# Charge, grease and glycine: fitting a helical binder to a CARD surface

The target is a CARD domain-containing protein from Hyloidea, a group of frogs. CARD domains are small helical bundles that commonly mediate contacts between proteins. The surface addressed here is a chemical patchwork: basic side chains crowd one side, acidic ones lie among them, greasy residues sit in between, and glycines leave stretches of bare backbone. A binder must answer each charge with its opposite, cover the greasy parts, and find something useful to do at the glycines.

Target sequence: MGNKARGELKGFRLQLVERCSEPLIKGLIDELIDEKILSDAEMETIIQGNALRADKCRLLIDIVIGKGDKSCNKLLQKIREKDPALSEDLGITDNPKNNNNSTLDLIGSSEPQSFFMA

The binder is a minibinder of 86 residues, and its interface comes mostly from its third and fourth helices.

Starting design: SKEAEELLKRFLKRNEEAREIFREMYEALRKGEDPLDEPLADRFWDAVEGEGPDGAKINTALILLVYKFKNSGDLEGFREFIRSVE

The predicted pose of the binder on its target:
Amino acid sequence: MGNKARGELKGFRLQLVERCSEPLIKGLIDELIDEKILSDAEMETIIQGNALRADKCRLLIDIVIGKGDKSCNKLLQKIREKDPALSEDLGITDNPKNNNNSTLDLIGSSEPQSFFMA
Amino acid sequence: SKEAEELLKRFLKRNEEAREIFREMYEALRKGEDPLDEPLADRFWDAVEGEGPDGAKINTALILLVYKFKNSGDLEGFREFIRSVE
């Protein structure tokens, strides 16, 4: 029960690293600091320790995964809130009740089970 | 932090399975693979789960250390760290 969000985030990691924009990464960091999931020191390491956007994203995700399932669920929630289009493209949804308008194409193209095969 | 790194060192010294996972992370990095790939990161997370709240600190310290070695390219420093906890 306590590993569902962690497993989901791990499954989306590769595509998030590929697709997350710099503004989204910074916005997510700000949100997670407000939630006390990230410290200012961790933010500095993510932003100042990594020149490449992809490396910033990798480190952000990996730190959150290492903090546990509750933190992973919060990160996924914030991604859905801040970038709904990306979330739909990747299939980052909280459950079927929230996607009743997009059940046609986006559910069919979202492949949460695909990280399951990697 | 220095406190989190010391916590990580103590954990690795007392947990042979965690040391083996850490060595496998080194080998992945040396091969140009992701040292925090799902099998290794998941196994390490399981190893620290019994540490309660300290487990998150230990796991974060591991992640930061692995990225430090990855970003600097300091494979020899990584090997030295492994030796220091054996």

In this starting design, D34 in a loop forms a salt bridge with the target's R13, and D42 on helix 3 does the same with the target's R6 and K10. Nearby, W45 covers the target's R6, G66 and G68. On helix 4, Y67 and the binder's I63 meet the target's D62 region, K70 pairs with the target's D55, and N71 hydrogen-bonds to the target's N50. Every complex described here is a computer model, and every outcome is a prediction drawn from such models, not a laboratory measurement. Each trial alters the best design so far, called the parent.

## Trial 1: L64->I and Y67->I

Both changes fall on helix 4, and with them the modelled interaction gets weaker. In the parent, L64 rests against the target's T45, while Y67 lies over the target's R58, L59 and D62 and hydrogen-bonds to D62. The model gives no trustworthy placement for the new side chains, so their contacts cannot be compared. One likely factor is that isoleucine has no hydroxyl with which to replace tyrosine's hydrogen bond. The parent stays as it was.

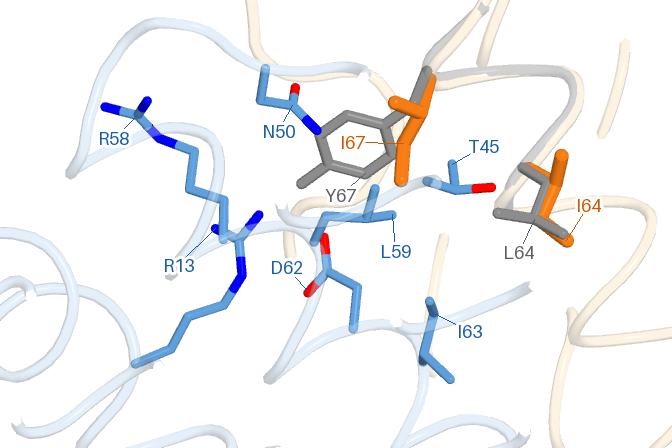
Close-up of L64->I and Y67->I, with the old side chains in gray, the new ones in orange and target residues including T45, R58, L59 and D62 in blue. In every panel, a dashed line is a polar contact in that particular model; the text counts only contacts that most of the models share.

## Trial 2: W45->Y and E49->Q

This pair on helix 3 comes out far ahead in the prediction. Tyrosine covers the same target residues as tryptophan did, R6, G66 and G68, and position 49 has no steady contact before or after. Elsewhere, the binder's E38 gains a salt bridge with the target's K10, while N59 loses its packing against G66. These modest shifts do not explain so large a gain, and the two changes cannot be separated. Both are carried forward, so the parent now has Y45 and Q49.

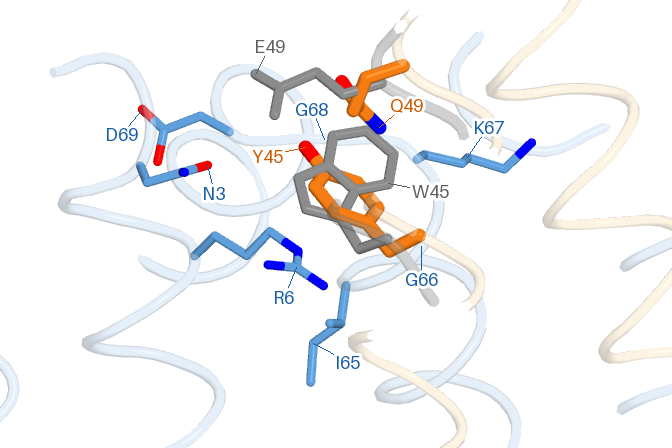
Close-up of W45->Y and E49->Q near the target's R6, G66 and G68.

## Trial 3: L36->F and N59->L

One change is in a loop and the other on helix 4; together they leave the prediction about level with the parent. L36 only grazes the target's D62, whereas F36 settles against it. N59 uses its side chain to hydrogen-bond to the backbone of G66; L59 gives that up and simply packs there. K70 regains a salt bridge with the target's D55, but Y45 loses its contacts with G66 and G68, and T60 lets go of the target's E42. Gains and losses may roughly cancel. The parent is kept.

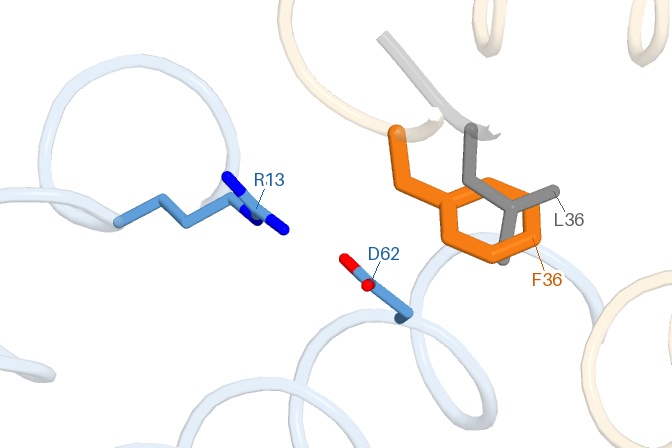
Close-up of L36->F beside the target's R13 and D62.

## Trial 4: E38->S and N71->D

With these changes on helices 3 and 4, the score again hardly moves. E38 has both packing and a salt bridge with the target's K10, and the short, neutral S38 holds neither steadily. N71 hydrogen-bonds to N50 and to the backbone of G49, while D71 merely brushes both. In partial exchange, the binder's D37 forms a salt bridge with the target's R13, which may offset some of the loss. The parent is unchanged.

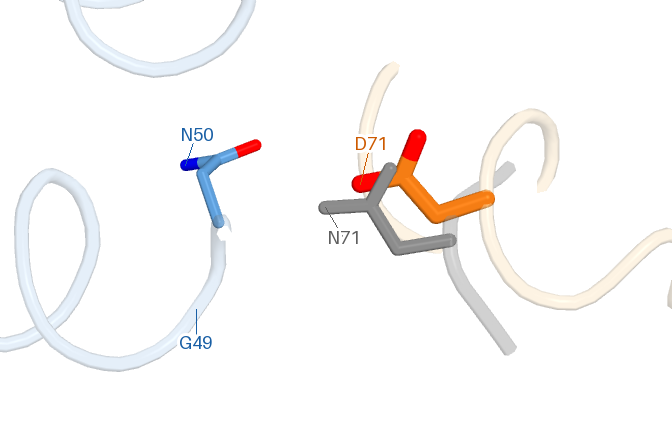
Close-up of N71->D beside the target's G49 and N50.

## Trial 5: D42->M and T60->I

Here a charged residue on helix 3 and a polar one on helix 4 both become greasy, and the result is far inferior by the score. D42 bridges the target's R6 and K10; T60 touches the target's E42 and hydrogen-bonds to K67. The model finds no dependable position for either replacement. Methionine carries no charge to answer two basic residues, which probably contributes, though the pair leaves the share of each change open. The parent remains.

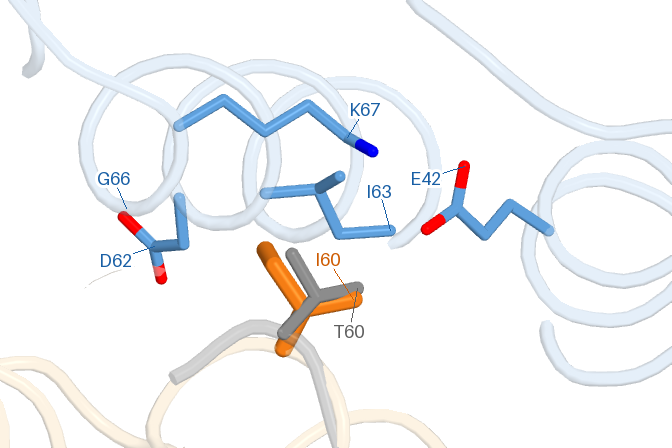
Close-up of T60->I near the target's E42, I63, G66 and K67.

## Trial 6: E38->R and D42->Q

Two acidic residues on helix 3 are replaced, one by a basic side chain and one by a neutral one, and the modelled interface deteriorates badly. In the parent, E38 pairs with the target's K10, and D42 pairs with both R6 and K10. No reliable arrangement emerges for R38 or Q42. The likely reason is electrostatic: the pair removes two negative charges and adds a positive one where the target is already basic. The parent does not change.

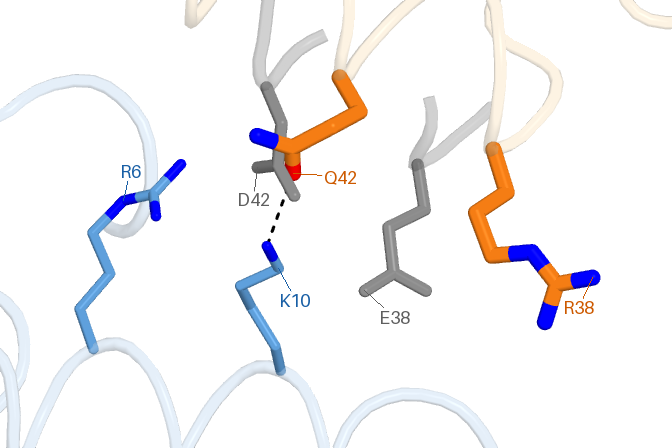
Close-up of E38->R and D42->Q facing the target's R6 and K10.

## Trial 7: I21->V and E38->I

One change is on helix 2, the other on helix 3, and the modelled interaction gets much stronger. Position 21 has no steady contact with the target in either form. E38 gives up its salt bridge with K10, but I38 lies against both K10 and R13 of the target. D42 now packs on K10 as well as bridging it, and K70 pairs with D55. Isoleucine may suit the greasy stems of the lysine and arginine, though I21->V cannot be ruled out as a contributor. The parent now includes V21 and I38.

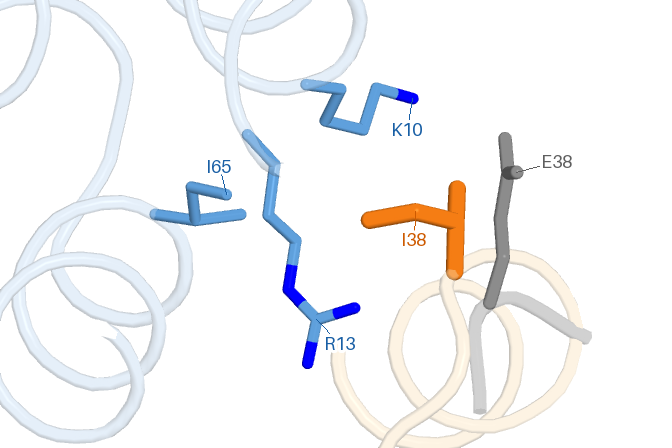
Close-up of E38->I among the target's K10, R13 and I65.

## Trial 8: D34->Q and Y45->H

This loop change and helix 3 change together fall far behind in the prediction. D34 has a salt bridge with the target's R13, while neutral Q34 only skims R58. Y45 covers R6, G66 and G68; H45 keeps R6, adding a hydrogen bond to it, but loses both glycines. T60 also loses the target's E42. A missing charge opposite R13 and a smaller ring over the glycines could each matter, and the trial does not separate them. The parent stands.

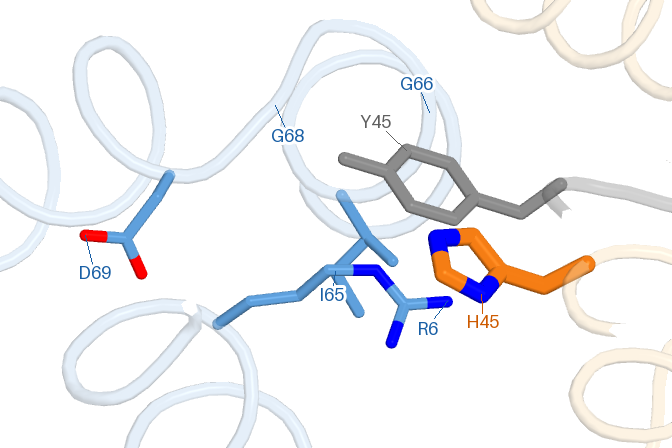
Close-up of Y45->H near the target's R6, G66 and G68.

## Trial 9: A56->I and L64->I

Both changes are on helix 4, and the pair is superior by the score, by a plain margin. A56 has no steady contact, while I56 reaches the target's K67. At position 64, leucine touches T45 and L59; isoleucine keeps T45 and exchanges L59 for the target's I63. The added greasy surface at position 56 is a plausible source of the gain, but the two changes arrive together. Both join the parent, which now has I56 and I64.

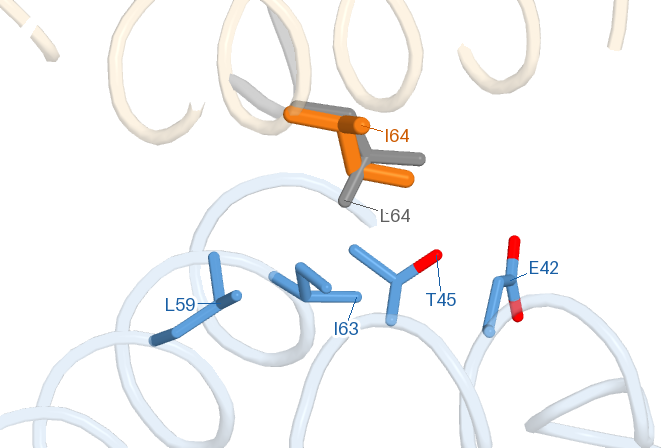
Close-up of L64->I beside the target's T45, L59 and I63.

## Trial 10: D42->S and Y45->R

On helix 3, an acid becomes a small polar residue and an aromatic becomes a basic one; the modelled interaction gets far weaker. D42 holds the target's R6 and K10, and Y45 covers R6 and the two glycines, G66 and G68. Neither new side chain receives a placement worth trusting. Losing a negative charge while adding a positive one beside R6 and K10 probably causes repulsion. The parent is retained.

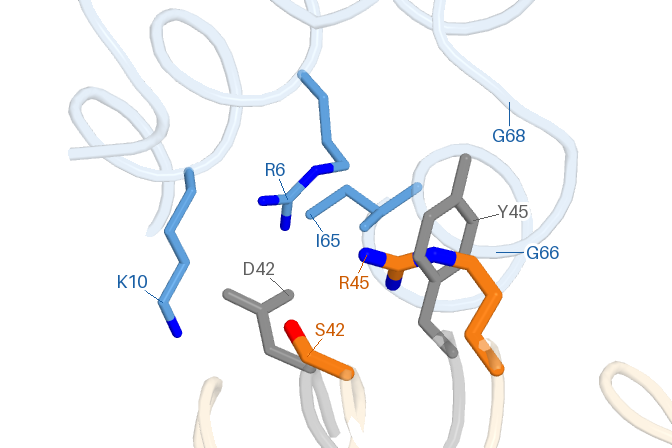
Close-up of D42->S and Y45->R near the target's R6, K10, G66 and G68.

## Trial 11: Y45->F and I56->E

An aromatic on helix 3 loses its hydroxyl and a greasy residue on helix 4 becomes acidic, and the design drops far behind its parent in the prediction. F45 lies against the target's I65 and G66, no longer meeting R6 or G68. E56 still touches K67, and N59 gains packing on G66. The lost coverage at position 45 may weigh most, but this pair alone cannot show it. The parent carries on.

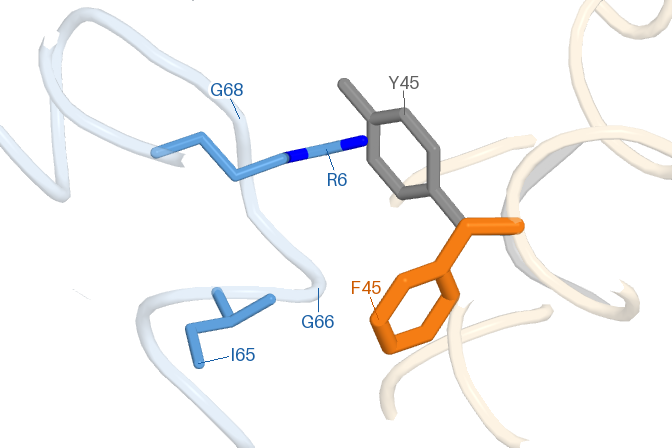
Close-up of Y45->F near the target's R6, I65, G66 and G68.

## Trial 12: I38->E and I56->A

These changes restore the starting residues at both positions, and the modelled interface deteriorates. E38 recovers its salt bridge with the target's K10 but gives up R13, and D42 no longer packs on K10. A56 still touches K67, and Y67 gains a hydrogen bond to the backbone of R58. Less greasy surface is a reasonable explanation, shared between the two positions. The parent keeps both isoleucines.

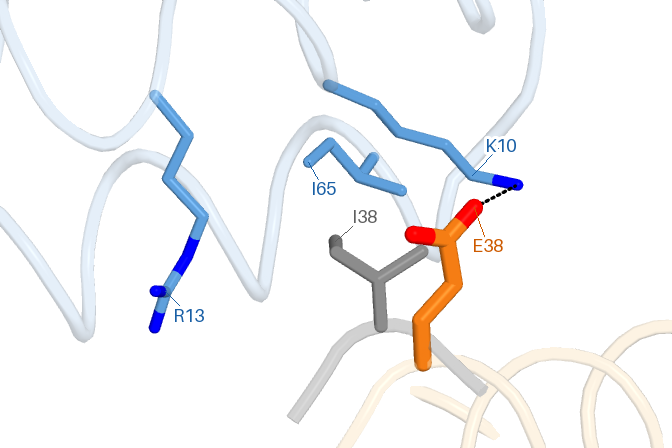
Close-up of I38->E among the target's K10, R13 and I65.

## Trial 13: N59->R and K70->Y

With two changes on helix 4, the outcome is far worse than the parent's. N59 hydrogen-bonds through its side chain to the backbone of G66; K70 pairs with the target's D55, although it also sits close to the like-charged R58. The model cannot place R59 or Y70 with confidence. Tyrosine has no positive charge to offer D55, one likely cost among others. The parent stays in place.

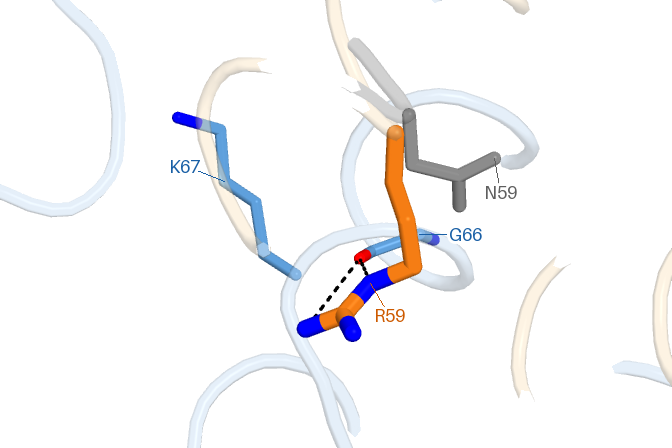
Close-up of N59->R near the target's G66 and K67.

## Trial 14: L36->Q and I56->E

A loop residue becomes polar and a helix 4 residue acidic, with almost no net effect on the score. Both L36 and Q36 make only glancing contact with the target's R13 and D62. E56 keeps the contact with K67 and adds a salt bridge, which may make up for the lost greasy surface. Since E56 is tolerated here, Y45->F becomes the likelier source of the trouble in trial 11. The parent is not replaced.

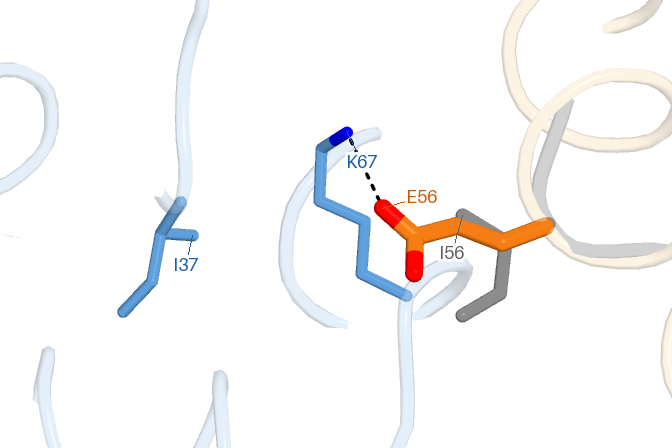
Close-up of I56->E near the target's I37 and K67.

## Trial 15: L36->F and I64->T

This loop and helix 4 pair comes out behind the parent in the prediction. F36 settles against the target's D62, as it does in trial 3. T64 still meets T45 but loses the target's I63, and I38 loses R13. Threonine is more polar than isoleucine, a poorer match for a greasy neighbor, so position 64 is the likelier weak point. The parent is unaltered.

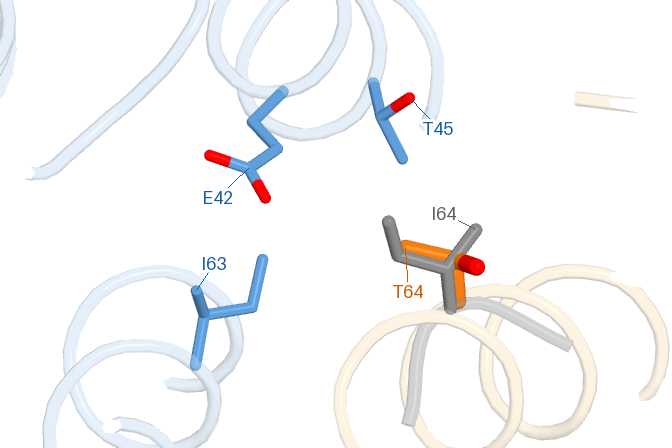
Close-up of I64->T beside the target's E42, T45 and I63.

## Trial 16: Y45->F and Y67->V

Two tyrosines, on helices 3 and 4, lose their hydroxyls, and one loses its ring too; the modelled interaction becomes far weaker. F45 still covers R6, G66 and G68. V67 keeps only L59, losing R58 and the hydrogen bonds to D62 and to the backbone of L59. Contacts made by I38, D42 and K70 thin out as well, while T60 gains the target's I63. Valine's inability to hydrogen-bond through its side chain probably matters. The parent holds.

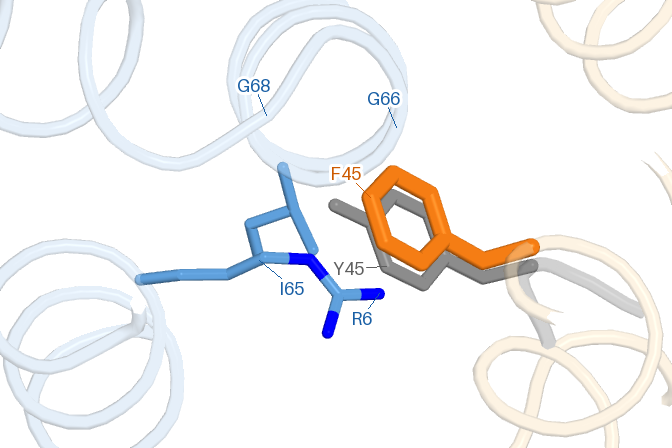
Close-up of Y45->F near the target's R6, I65, G66 and G68.

## Trial 17: N59->K and T60->I

Both changes sit side by side on helix 4, and the result is inferior by the score. K59 keeps the hydrogen bond to the backbone of G66 and adds packing there. I60 leaves the target's E42 for I63, G66 and K67. Yet Y45 loses its contacts with R6, G66 and G68 altogether, so the new contacts seem to come at the expense of an established one. The parent is unchanged.

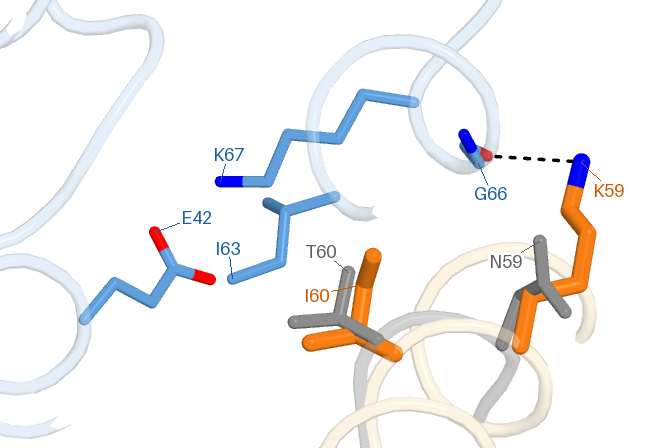
Close-up of N59->K and T60->I near the target's E42, I63, G66 and K67.

## The best design

The best design is the parent that emerges from trial 9. It differs from the start by I21->V, E38->I, W45->Y, E49->Q, A56->I and L64->I, and its modelled interaction is far stronger than that of the starting design.

Final design: SKEAEELLKRFLKRNEEAREVFREMYEALRKGEDPLDIPLADRFYDAVQGEGPDGIKINTALIILVYKFKNSGDLEGFREFIRSVE

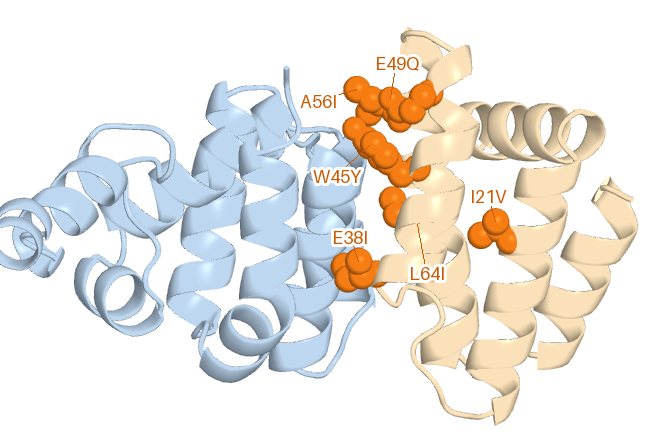
The whole final complex, with the target in pale blue, the binder in pale orange and the side chains that differ from the start as orange spheres.

## What this target wants from a binder

The predictions favor negative charge opposite the target's basic patch. D42 meets R6 and K10, and its replacement by M, Q or S falls far behind each time, though always alongside another change. D34 plays a similar part at R13, on the thinner evidence of one paired trial. Position 38 is different: next to K10 and R13, isoleucine is favored over glutamate, while arginine fares badly in company with D42->Q.

Position 45 favors tyrosine over R6, G66 and G68. The designs with F, H or R there all rank far lower, and W ranks far below Y in a paired comparison. Position 67 also favors tyrosine, which combines a ring with hydrogen bonding; I and V both accompany losses.

Along helix 4, position 64 favors a greasy side chain near T45 and I63, with isoleucine doing well and threonine less so. Position 56 suits isoleucine, and glutamate looks tolerable beside K67. N59 is a sound choice at G66: leucine passes without much effect, but lysine and arginine appear in weaker designs. T60 is best left alone, since isoleucine there twice accompanies a decline. K70 suits D55, though its one replacement is tested only alongside N59->R. N71 and loop position 36 seem more forgiving.

The main things to avoid are extra positive charge near R6 and K10, the loss of D42, and trading away either tyrosine. Because every trial pairs two changes, these remain leanings, and single changes would be the clearest next test.